# Designing a minibinder against a Gammabaculovirus RNA 2'-phosphotransferase

The target is RNA 2'-phosphotransferase from Gammabaculovirus, or possibly one domain of it.

Target sequence: MSYSVCKNAEMQISRSMCYLLRHDRNFITSSDGFVSIDTLAKKLNISNQQITEIAHRDSKNRYEINNDMIRAVQGHSNRHVDFKMDKVAINYKGIAVHGTFKKHLNSIISHGLKRMSRNHIHLATSKNNARKNANVFIYINIRHCLKDGMIFYFSSNGYILTMGFDGTIPSKYIVKYEFA

Starting binder sequence: MSERYSGNSVSNMSREEKRELARQLLEGGFDASQVKEILSEEERREVIAFLKKDGTPEELAEFLRILDQ

A model of the two together, with the target as the first chain:
């Protein structure tokens, strides 16, 4: 099998894996989002080793493996997933920045930054760690958000996650936006 | 008015947008490195110019103090 064919098959498997772990309500049964590697492998009709290798090679670090269990670390839309993450302290000293696209900017300015179909809004701790292909960066006044009672969490791959207020970071918390 | 949409430069912001930016920077609890990541050197000079013209001496002094941290 040529390298090109193996690469395409792996990408399709990774997309299915990401979907099952983030979005399929019937597939994930634990509140912390973990499923056994064996169960995931059977669902995708691949080996446990293929699961582990795909997760290990994932350049965005979207997966966490613990013993024989795997989960997606962010981006869940499955509302019954509730996992333990470290809270961001009210005295957090870093910045929070969201990478996005110009077509979304007007909506974000008008209606705030929404979680949409995900469980959380995703923020990077620097522009360099924001979404790679983003053409707009939105800086959030996270300390003002924290002061007003908005709850933030650290993800295991170094992002900051929040449900906002009712799924939204209101636009009044936007410090500035800039184009890439 | 859509100056926040059109550019990365503070000079493209309306007076009200600059006022709100300055307010958030002064009240946000940022230190110097955070402000320098949010604002380019040119943009920091633009905020200083805005505060000289439309701010109070106390606001200007506080912004300069933050930048010296």
């Amino acid at each position: 099998m040529s390298y090109s064919v193996c690469k395409n098959a792996e990408m399709q498997i990774s997309r299915s894996m990401c979907y099952l772990l983030r979005h399929d309500r019937n597939f994930i049964t634990s509140s912390d989002g973990f499923v056994s590697i064996d169960t995931l492998a059977k669902k995708l009709n691949i080996s446990n080793q293929q699961i582990t290798e795909i997760a290990h090679r994932d350049s965005k670090n979207r997966y966490e493996i613990n013993n024989d269990m795997i989960r997606a670390v962010q981006g869940h839309s499955n509302r019954h997933v509730d996992f333990k993450m470290d809270k961001v302290a009210i005295n957090y000293k870093g910045i929070a920045v969201h990478g996005t696209f110009k077509k979304h900017l007007n909506s974000i300015i008008s209606h705030g930054l929404k979680r949409m179909s995900r469980n959380h809004i995703h923020l990077a701790t620097s522009k360099n760690n924001a979404r790679k292909n983003a053409n707009v960066f939105i800086y959030i006044n996270i300390r003002h958000c924290l002061k007003d009672g908005m709850i933030f969490y650290f993800s295991s791959n170094g992002y900051i996650l929040t449900m906002g207020f009712d799924g939204t970071i209101p636009s009044k918390y936007i410090v500035k936006y800039e184009f890439a | 008015m859509s100056e926040r949409y059109s550019g990365n430069s503070v000079s493209n912001m309306s007076r009200e947008e600059k006022r709100e930016l300055a307010r958030q920077l002064l009240e946000g609890g940022f230190d110097a490195s955070q402000v320098k990541e949010i604002l380019s050197e040119e943009e920091r000079r633009e905020v200083i110019a805005f505060l000289k013209k439309d701010g109070t001496p106390e606001e200007l002094a506080e912004f300069l103090r933050i930048l010296d941290q």

All structures and changes in binding described here are computed predictions, and none has been confirmed by measurement.

## The binder's first and third helices

What happens when the binder's Gln24, in helix 1, changes to Met? Predicted binding is much stronger, and this mutant becomes the current lead. Gln24 rests against the target's Val175 and hydrogen bonds to Asn141 and the backbones of Lys172 and Ile174. Met gives up those bonds and packs against Asn141 and Val175, suggesting that this patch suits a hydrophobic side chain.

The binder also shifts, which may contribute. Its Met13 meets the target's Lys176, and the backbones of its Glu27 and Gly28 bond to the target's Arg143 and Gly94, while its Asn8, Gln34 and Ile38 lose some contacts.

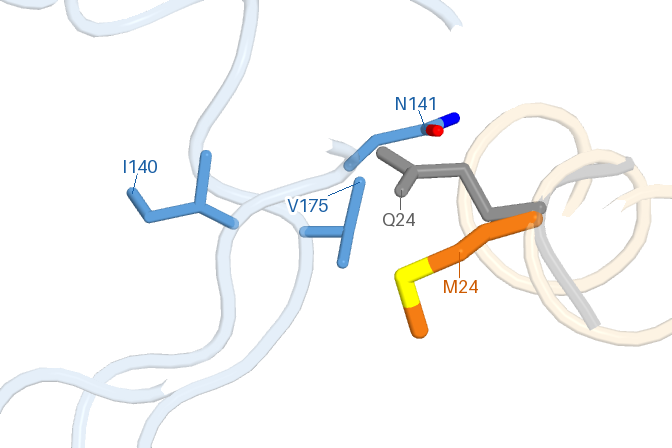
Gln24 to Met near the target's Ile140, Asn141 and Val175, with the old side chain gray, the new one orange and target residues blue. These views use one predicted model apiece and draw its polar contacts as dashes; the text goes by what most predictions agree on, which may be fewer bonds.

How does Glu43 to Tyr, in the binder's helix 3, compare with the current lead? The predicted effect is strongly negative. Glu43 forms a salt bridge with the target's Lys176, which a bulky, neutral ring cannot replace. The mutant has no reliable modelled placement, so the lost charge pair is only a likely explanation.

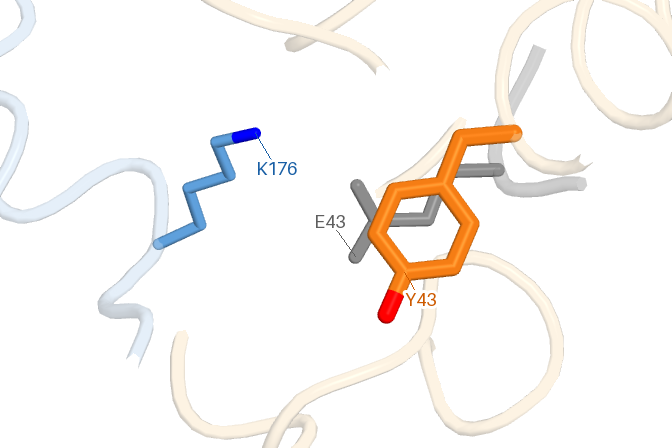
Glu43 to Tyr beside the target's Lys176.

What about reversing a charge in the binder's helix 1, with Glu27 to Arg? This is predicted to impair binding. Either residue bonds to the target's Arg143 through its backbone, but the binder's Glu37 loses its backbone bonds to the target's Lys127 and Tyr139. A positive charge may be unwelcome so near the target's Arg143 and Lys147.

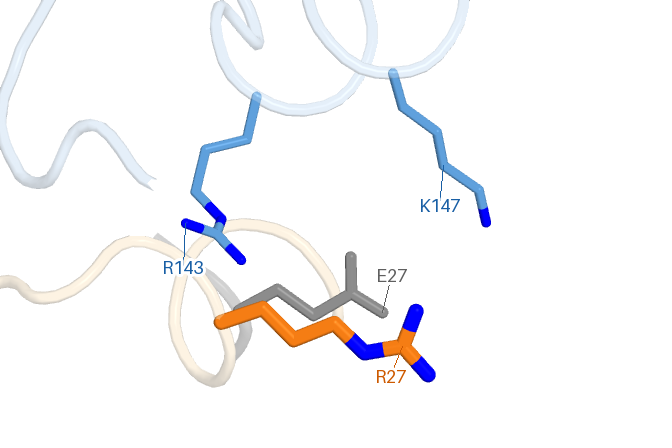
Glu27 to Arg near the target's Arg143 and Lys147.

## Helix 2 and its flanking loops

Can the binder's helix 2 take Glu37 to His? Predicted binding is much weaker. In the current lead, Glu37 lies against the target's Ile95, Ser126 and Lys127. Its side chain bonds to the backbone of Lys127, and its own backbone bonds to Lys127 and Tyr139. The His mutant cannot be placed with confidence, perhaps because a ring cannot reproduce the reach and bonding of a flexible carboxylate.

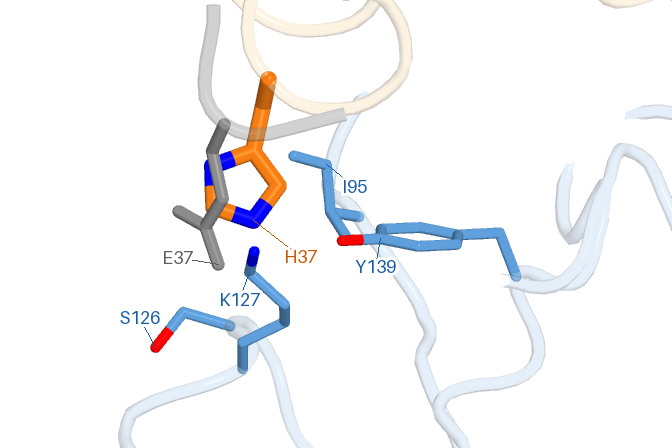
Glu37 to His among the target's Ile95, Ser126, Lys127 and Tyr139.

What if two side chains on that helix shrink together, Gln34 to Ala and Glu37 to Ser? The pair is predicted to impair binding severely, and no dependable bound structure emerges. Both original residues cover the target's Ile95, so shortening them could leave that hydrophobic surface exposed. Neither mutation can be blamed separately.

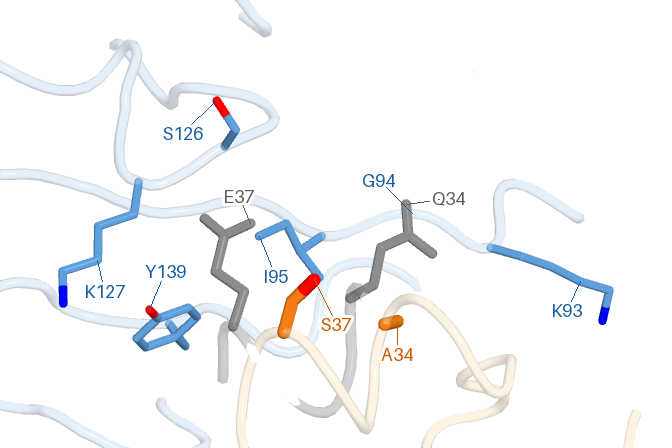
Gln34 to Ala and Glu37 to Ser, with the target's Lys93, Gly94, Ile95, Ser126, Lys127 and Tyr139.

And Glu37 to Ala on its own? The predicted effect is negative, though less severe. Ala only grazes the target's Lys127 and Tyr139, and the packing and hydrogen bonds of Glu are gone. New bonds from the binder's Ser6 to the target's Phe179, and from the binder's Glu20 to the target's Asn141 and His144, do not compensate. Together, these mutants suggest that position 37 needs the length and polar tip of Glu.

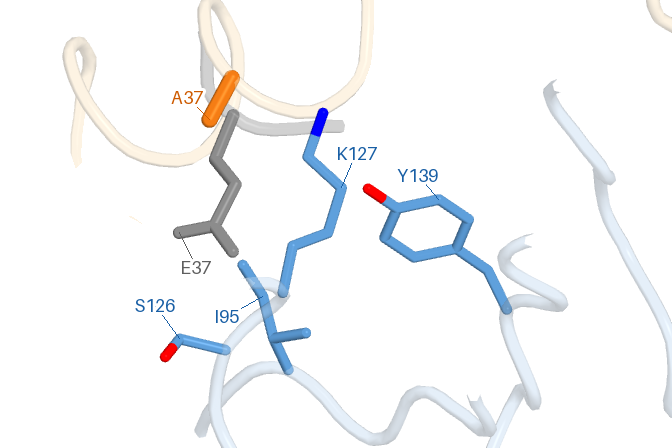
Glu37 to Ala, with the target's Ile95, Ser126, Lys127 and Tyr139.

Does Asp31 to Asn, in the loop before the binder's helix 2, make a difference? Predicted binding is about the same, and the mutation is not kept. Neither residue has a lasting contact with the target, which may be why removing the charge matters so little.

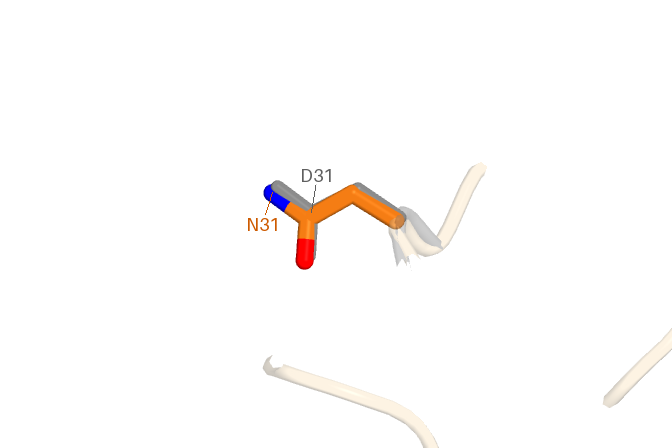
Asp31 to Asn, with no target residue close enough to be drawn.

In the loop after that helix, how does Leu39 to Met fare? It is predicted to impair binding. Both side chains lean on the target's Lys176. The binder's Glu20 gains bonds to the target's Asn141 and His144, but the binder's Glu37 loses its backbone bonds to the target's Lys127 and Tyr139. Branched Leu may hold the end of helix 2 in place better than flexible Met.

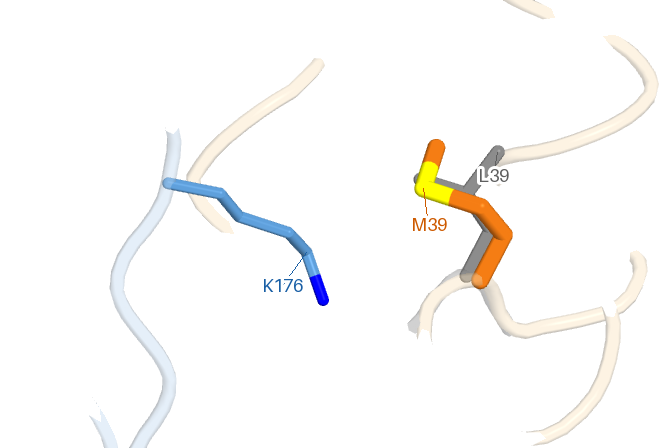
Leu39 to Met beside the target's Lys176.

## Around the target's Asn141 and Lys176

What does Ser6 to Ala do in the binder's N-terminal loop? The predicted effect is essentially neutral, so the current lead stays. Ser6 only brushes the target's Phe179, and Ala is similarly loose against Lys176, Tyr177 and Phe179. The binder's Glu20 again gains bonds to the target's Asn141 and His144, with no net benefit.

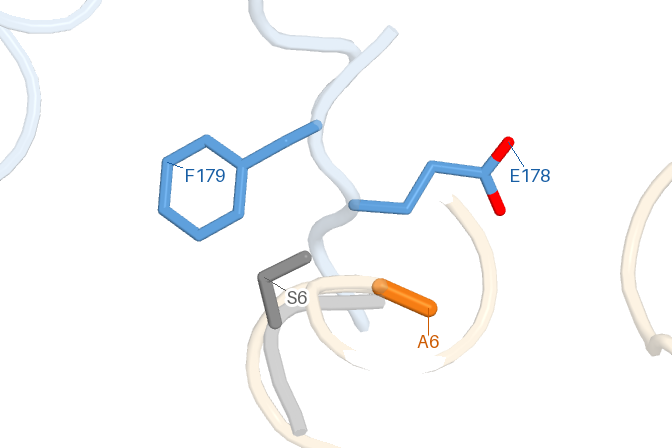
Ser6 to Ala near the target's Glu178 and Phe179.

What follows from pairing Met24 to Glu in the binder's helix 1 with Phe30 to Ser in the next loop? Predicted binding is far weaker, with no trustworthy arrangement of the complex. In the current lead, Met24 covers the target's Asn141 and Val175, while Phe30 covers Gly94 and Ile95. Two hydrophobic side chains become polar at once, and either change or both could be responsible.

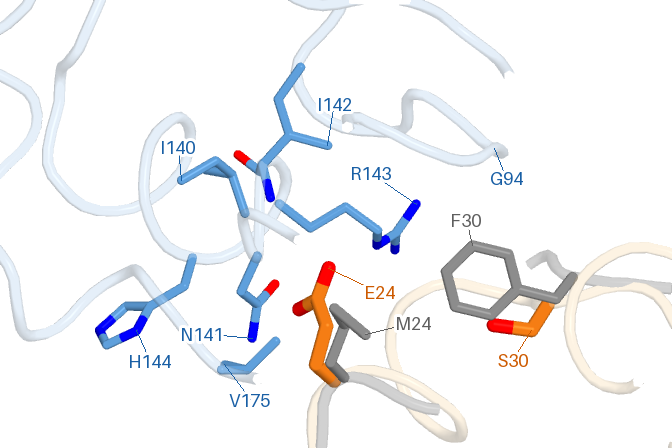
Met24 to Glu and Phe30 to Ser, with target residues including Gly94, Asn141, Arg143 and Val175.

Returning to the binder's loop after helix 2, what about Leu39 to Arg? The predicted effect is strongly negative, and the mutant's position on the target is uncertain. A positive charge replaces a hydrophobic neighbor of the target's Lys176, so repulsion is plausible. Since neutral Met also falls short, shape probably matters as well.

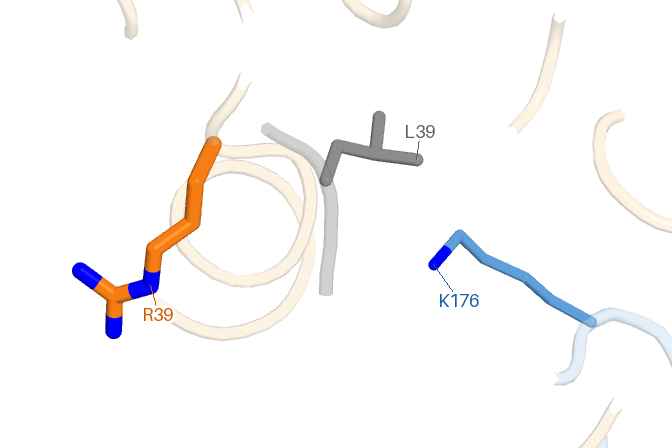
Leu39 to Arg beside the target's Lys176.

How does the binder's helix 1 respond to Glu20 to Gly together with Glu27 to Asp? Predicted binding is weaker. Glu20 lightly touches the target's Asn141, His144 and Val175, whereas Gly makes no persistent contact. Asp27 keeps the backbone bond to the target's Arg143. Gly may loosen the helix, or Asp may suit it less than Glu, but the two effects cannot be separated.

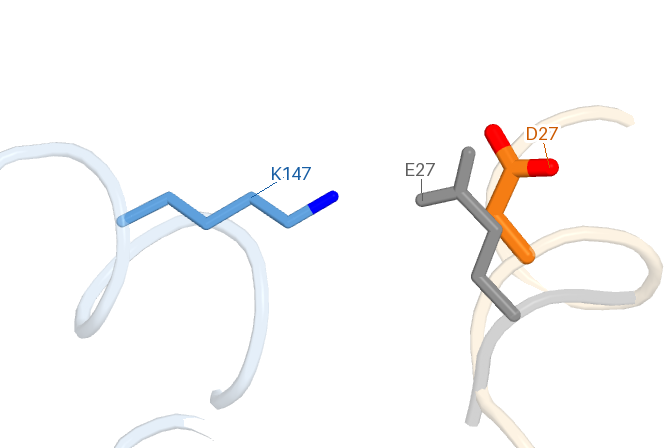
Glu27 to Asp near the target's Lys147.

What happens with Met24 to Tyr in the same helix? This is predicted to improve binding, and the mutant becomes the current lead. Tyr has the same target partners as Met, Asn141 and Val175, so the contacts alone do not explain the gain. A broad, rigid ring may cover the patch more fully.

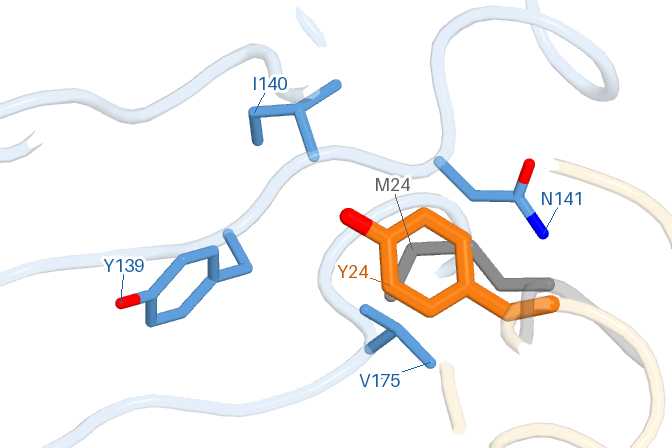
Met24 to Tyr, with the target's Tyr139, Ile140, Asn141 and Val175.

## Along the target's strand from Val175 to Phe179

Does Asn8 to Asp matter in the binder's N-terminal loop? Predicted binding hardly changes, and the mutation is set aside. Asn8 sits against the target's Glu178 and bonds to the backbone of Phe179, while Asp only skims Tyr177 and Glu178. Neighbors may make up the difference, as the binder's Ser9 now engages the target's Tyr177 and the binder's Val10 meets the target's Lys176.

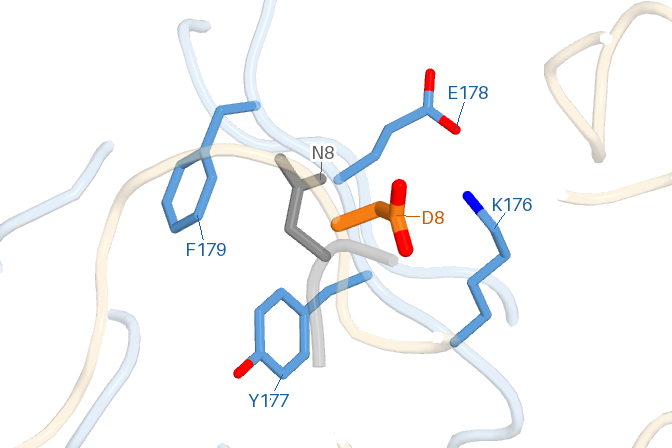
Asn8 to Asp along the target's Lys176, Tyr177, Glu178 and Phe179.

And Asn8 to Ser? The predicted effect is again neutral, leaving the current lead in place. Ser makes only glancing contact with the target from Lys176 to Phe179. The bond from Asn to the target's Phe179 therefore seems dispensable, at least when another small polar residue stands in.

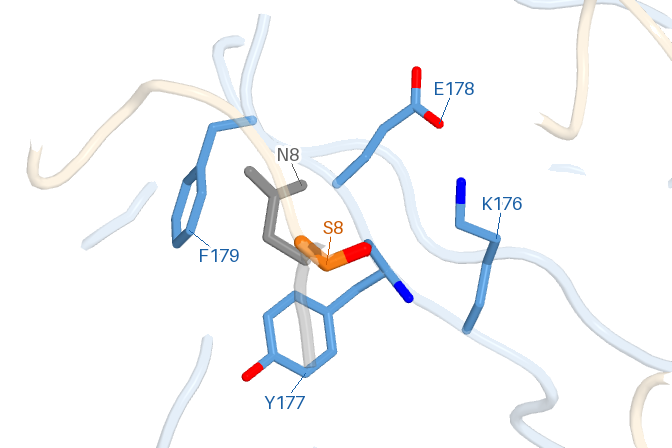
Asn8 to Ser along the target's Lys176, Tyr177, Glu178 and Phe179.

What comes of combining two binder loop mutations, Ser6 to Gln and Asp31 to Asn? Predicted binding is stronger, and both are carried into the current lead. Ser6 just reaches the target's Tyr177, Gln faintly touches Tyr177 and Phe179, and position 31 still has no stable partner. These contacts do not explain the improvement. Asp31 to Asn was neutral on an earlier lead, which hints at Gln6, but that mutation is not tested alone.

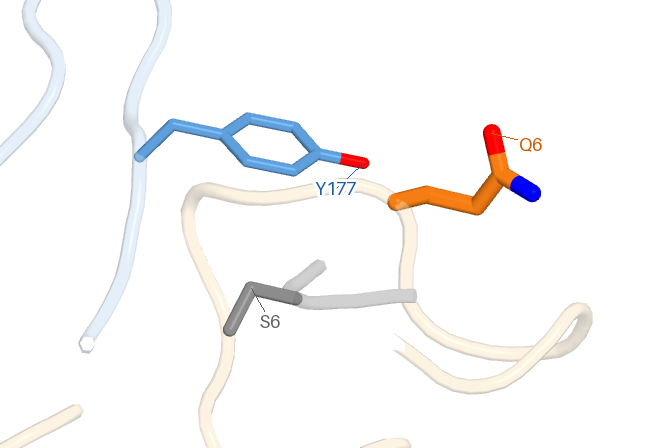
Ser6 to Gln near the target's Tyr177.

How does shortening a side chain in the binder's helix 3, Glu43 to Asp, turn out? It is predicted to impair binding. The salt bridge to the target's Lys176 survives, and the charge no longer sits close to the target's Glu178. However, the binder's Ile38 trades its backbone bond to that lysine for packing. The binder's Glu37 leaves the target's Ser126, although it gains a bond to Tyr139, and the binder's Asn8 gains a backbone bond to the lysine. The shorter side chain may maintain the bridge only by disturbing its neighbors.

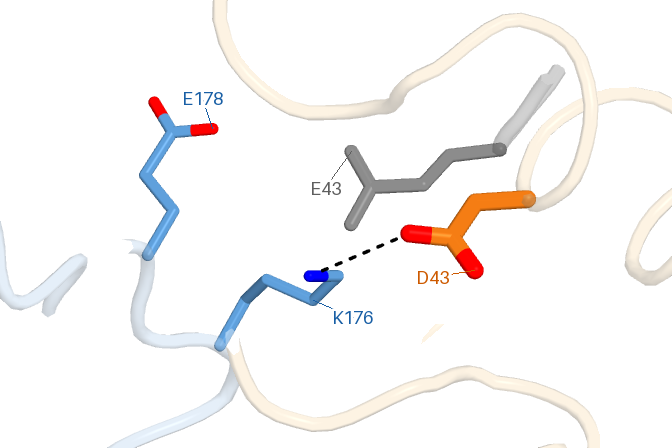
Glu43 to Asp near the target's Lys176 and Glu178.

What about Asn8 to Phe in the binder's N-terminal loop, along with Tyr24 to Ile in helix 1? The predicted effect is strongly negative, and the mutant finds no convincing placement. In the current lead, Asn8 bonds to the backbones of the target's Tyr177 and Phe179, while Tyr24 covers Asn141 and Val175. Phe might crowd the strand and Ile might be too short for its patch, but neither is tested separately.

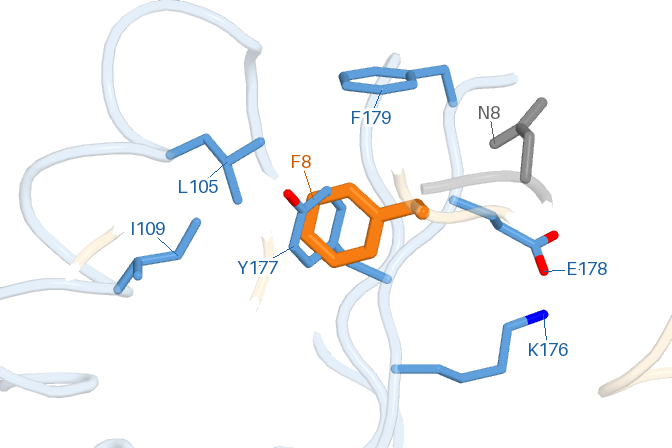
Asn8 to Phe, with the target's Leu105, Ile109 and Lys176 through Phe179.

## What this target wants

The best design overall carries Ser6 to Gln, Gln24 to Tyr and Asp31 to Asn. Its predicted binding is much stronger than that of the starting binder, and its interface is modelled with confidence.

Final binder sequence: MSERYQGNSVSNMSREEKRELARYLLEGGFNASQVKEILSEEERREVIAFLKKDGTPEELAEFLRILDQ

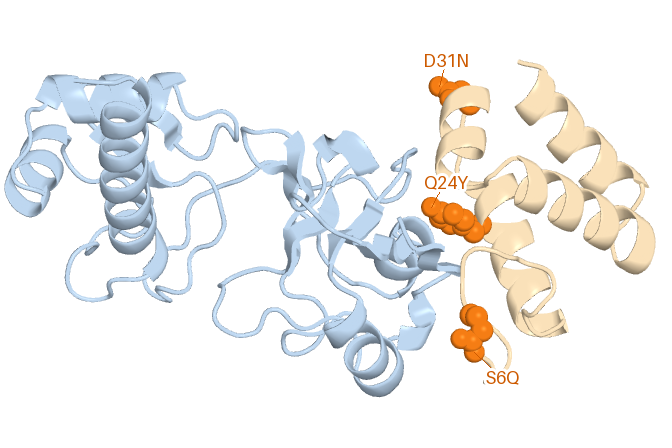
The final complex, with the target pale blue, the binder pale orange and side chains that differ from the start as orange spheres.

The predictions favor a large, mostly hydrophobic side chain at binder position 24, over the target's Asn141 and Val175, with Tyr ahead of Met and Met ahead of Gln. They favor Glu at position 37, against the target's Ile95, Ser126 and Lys127. Around the target's Lys176, they prefer Leu at binder position 39 and Glu at 43, where both charge and length appear to count.

The binder's Phe30, Gln34 and Ile38 cover the target's Ile95 and look worth keeping, though none is tested alone. Binder position 8 accepts the small polar residues Asn, Asp and Ser, and Gln6 is favored in combination with Asn31.

The predictions argue against Arg at binder positions 27 and 39, near positive target residues, and against shrinking Glu37 or replacing Glu37 or Glu43 with a ring. They also caution against assuming that a similar side chain will do, since Met39 and Asp43 keep their target partner and still weaken predicted binding.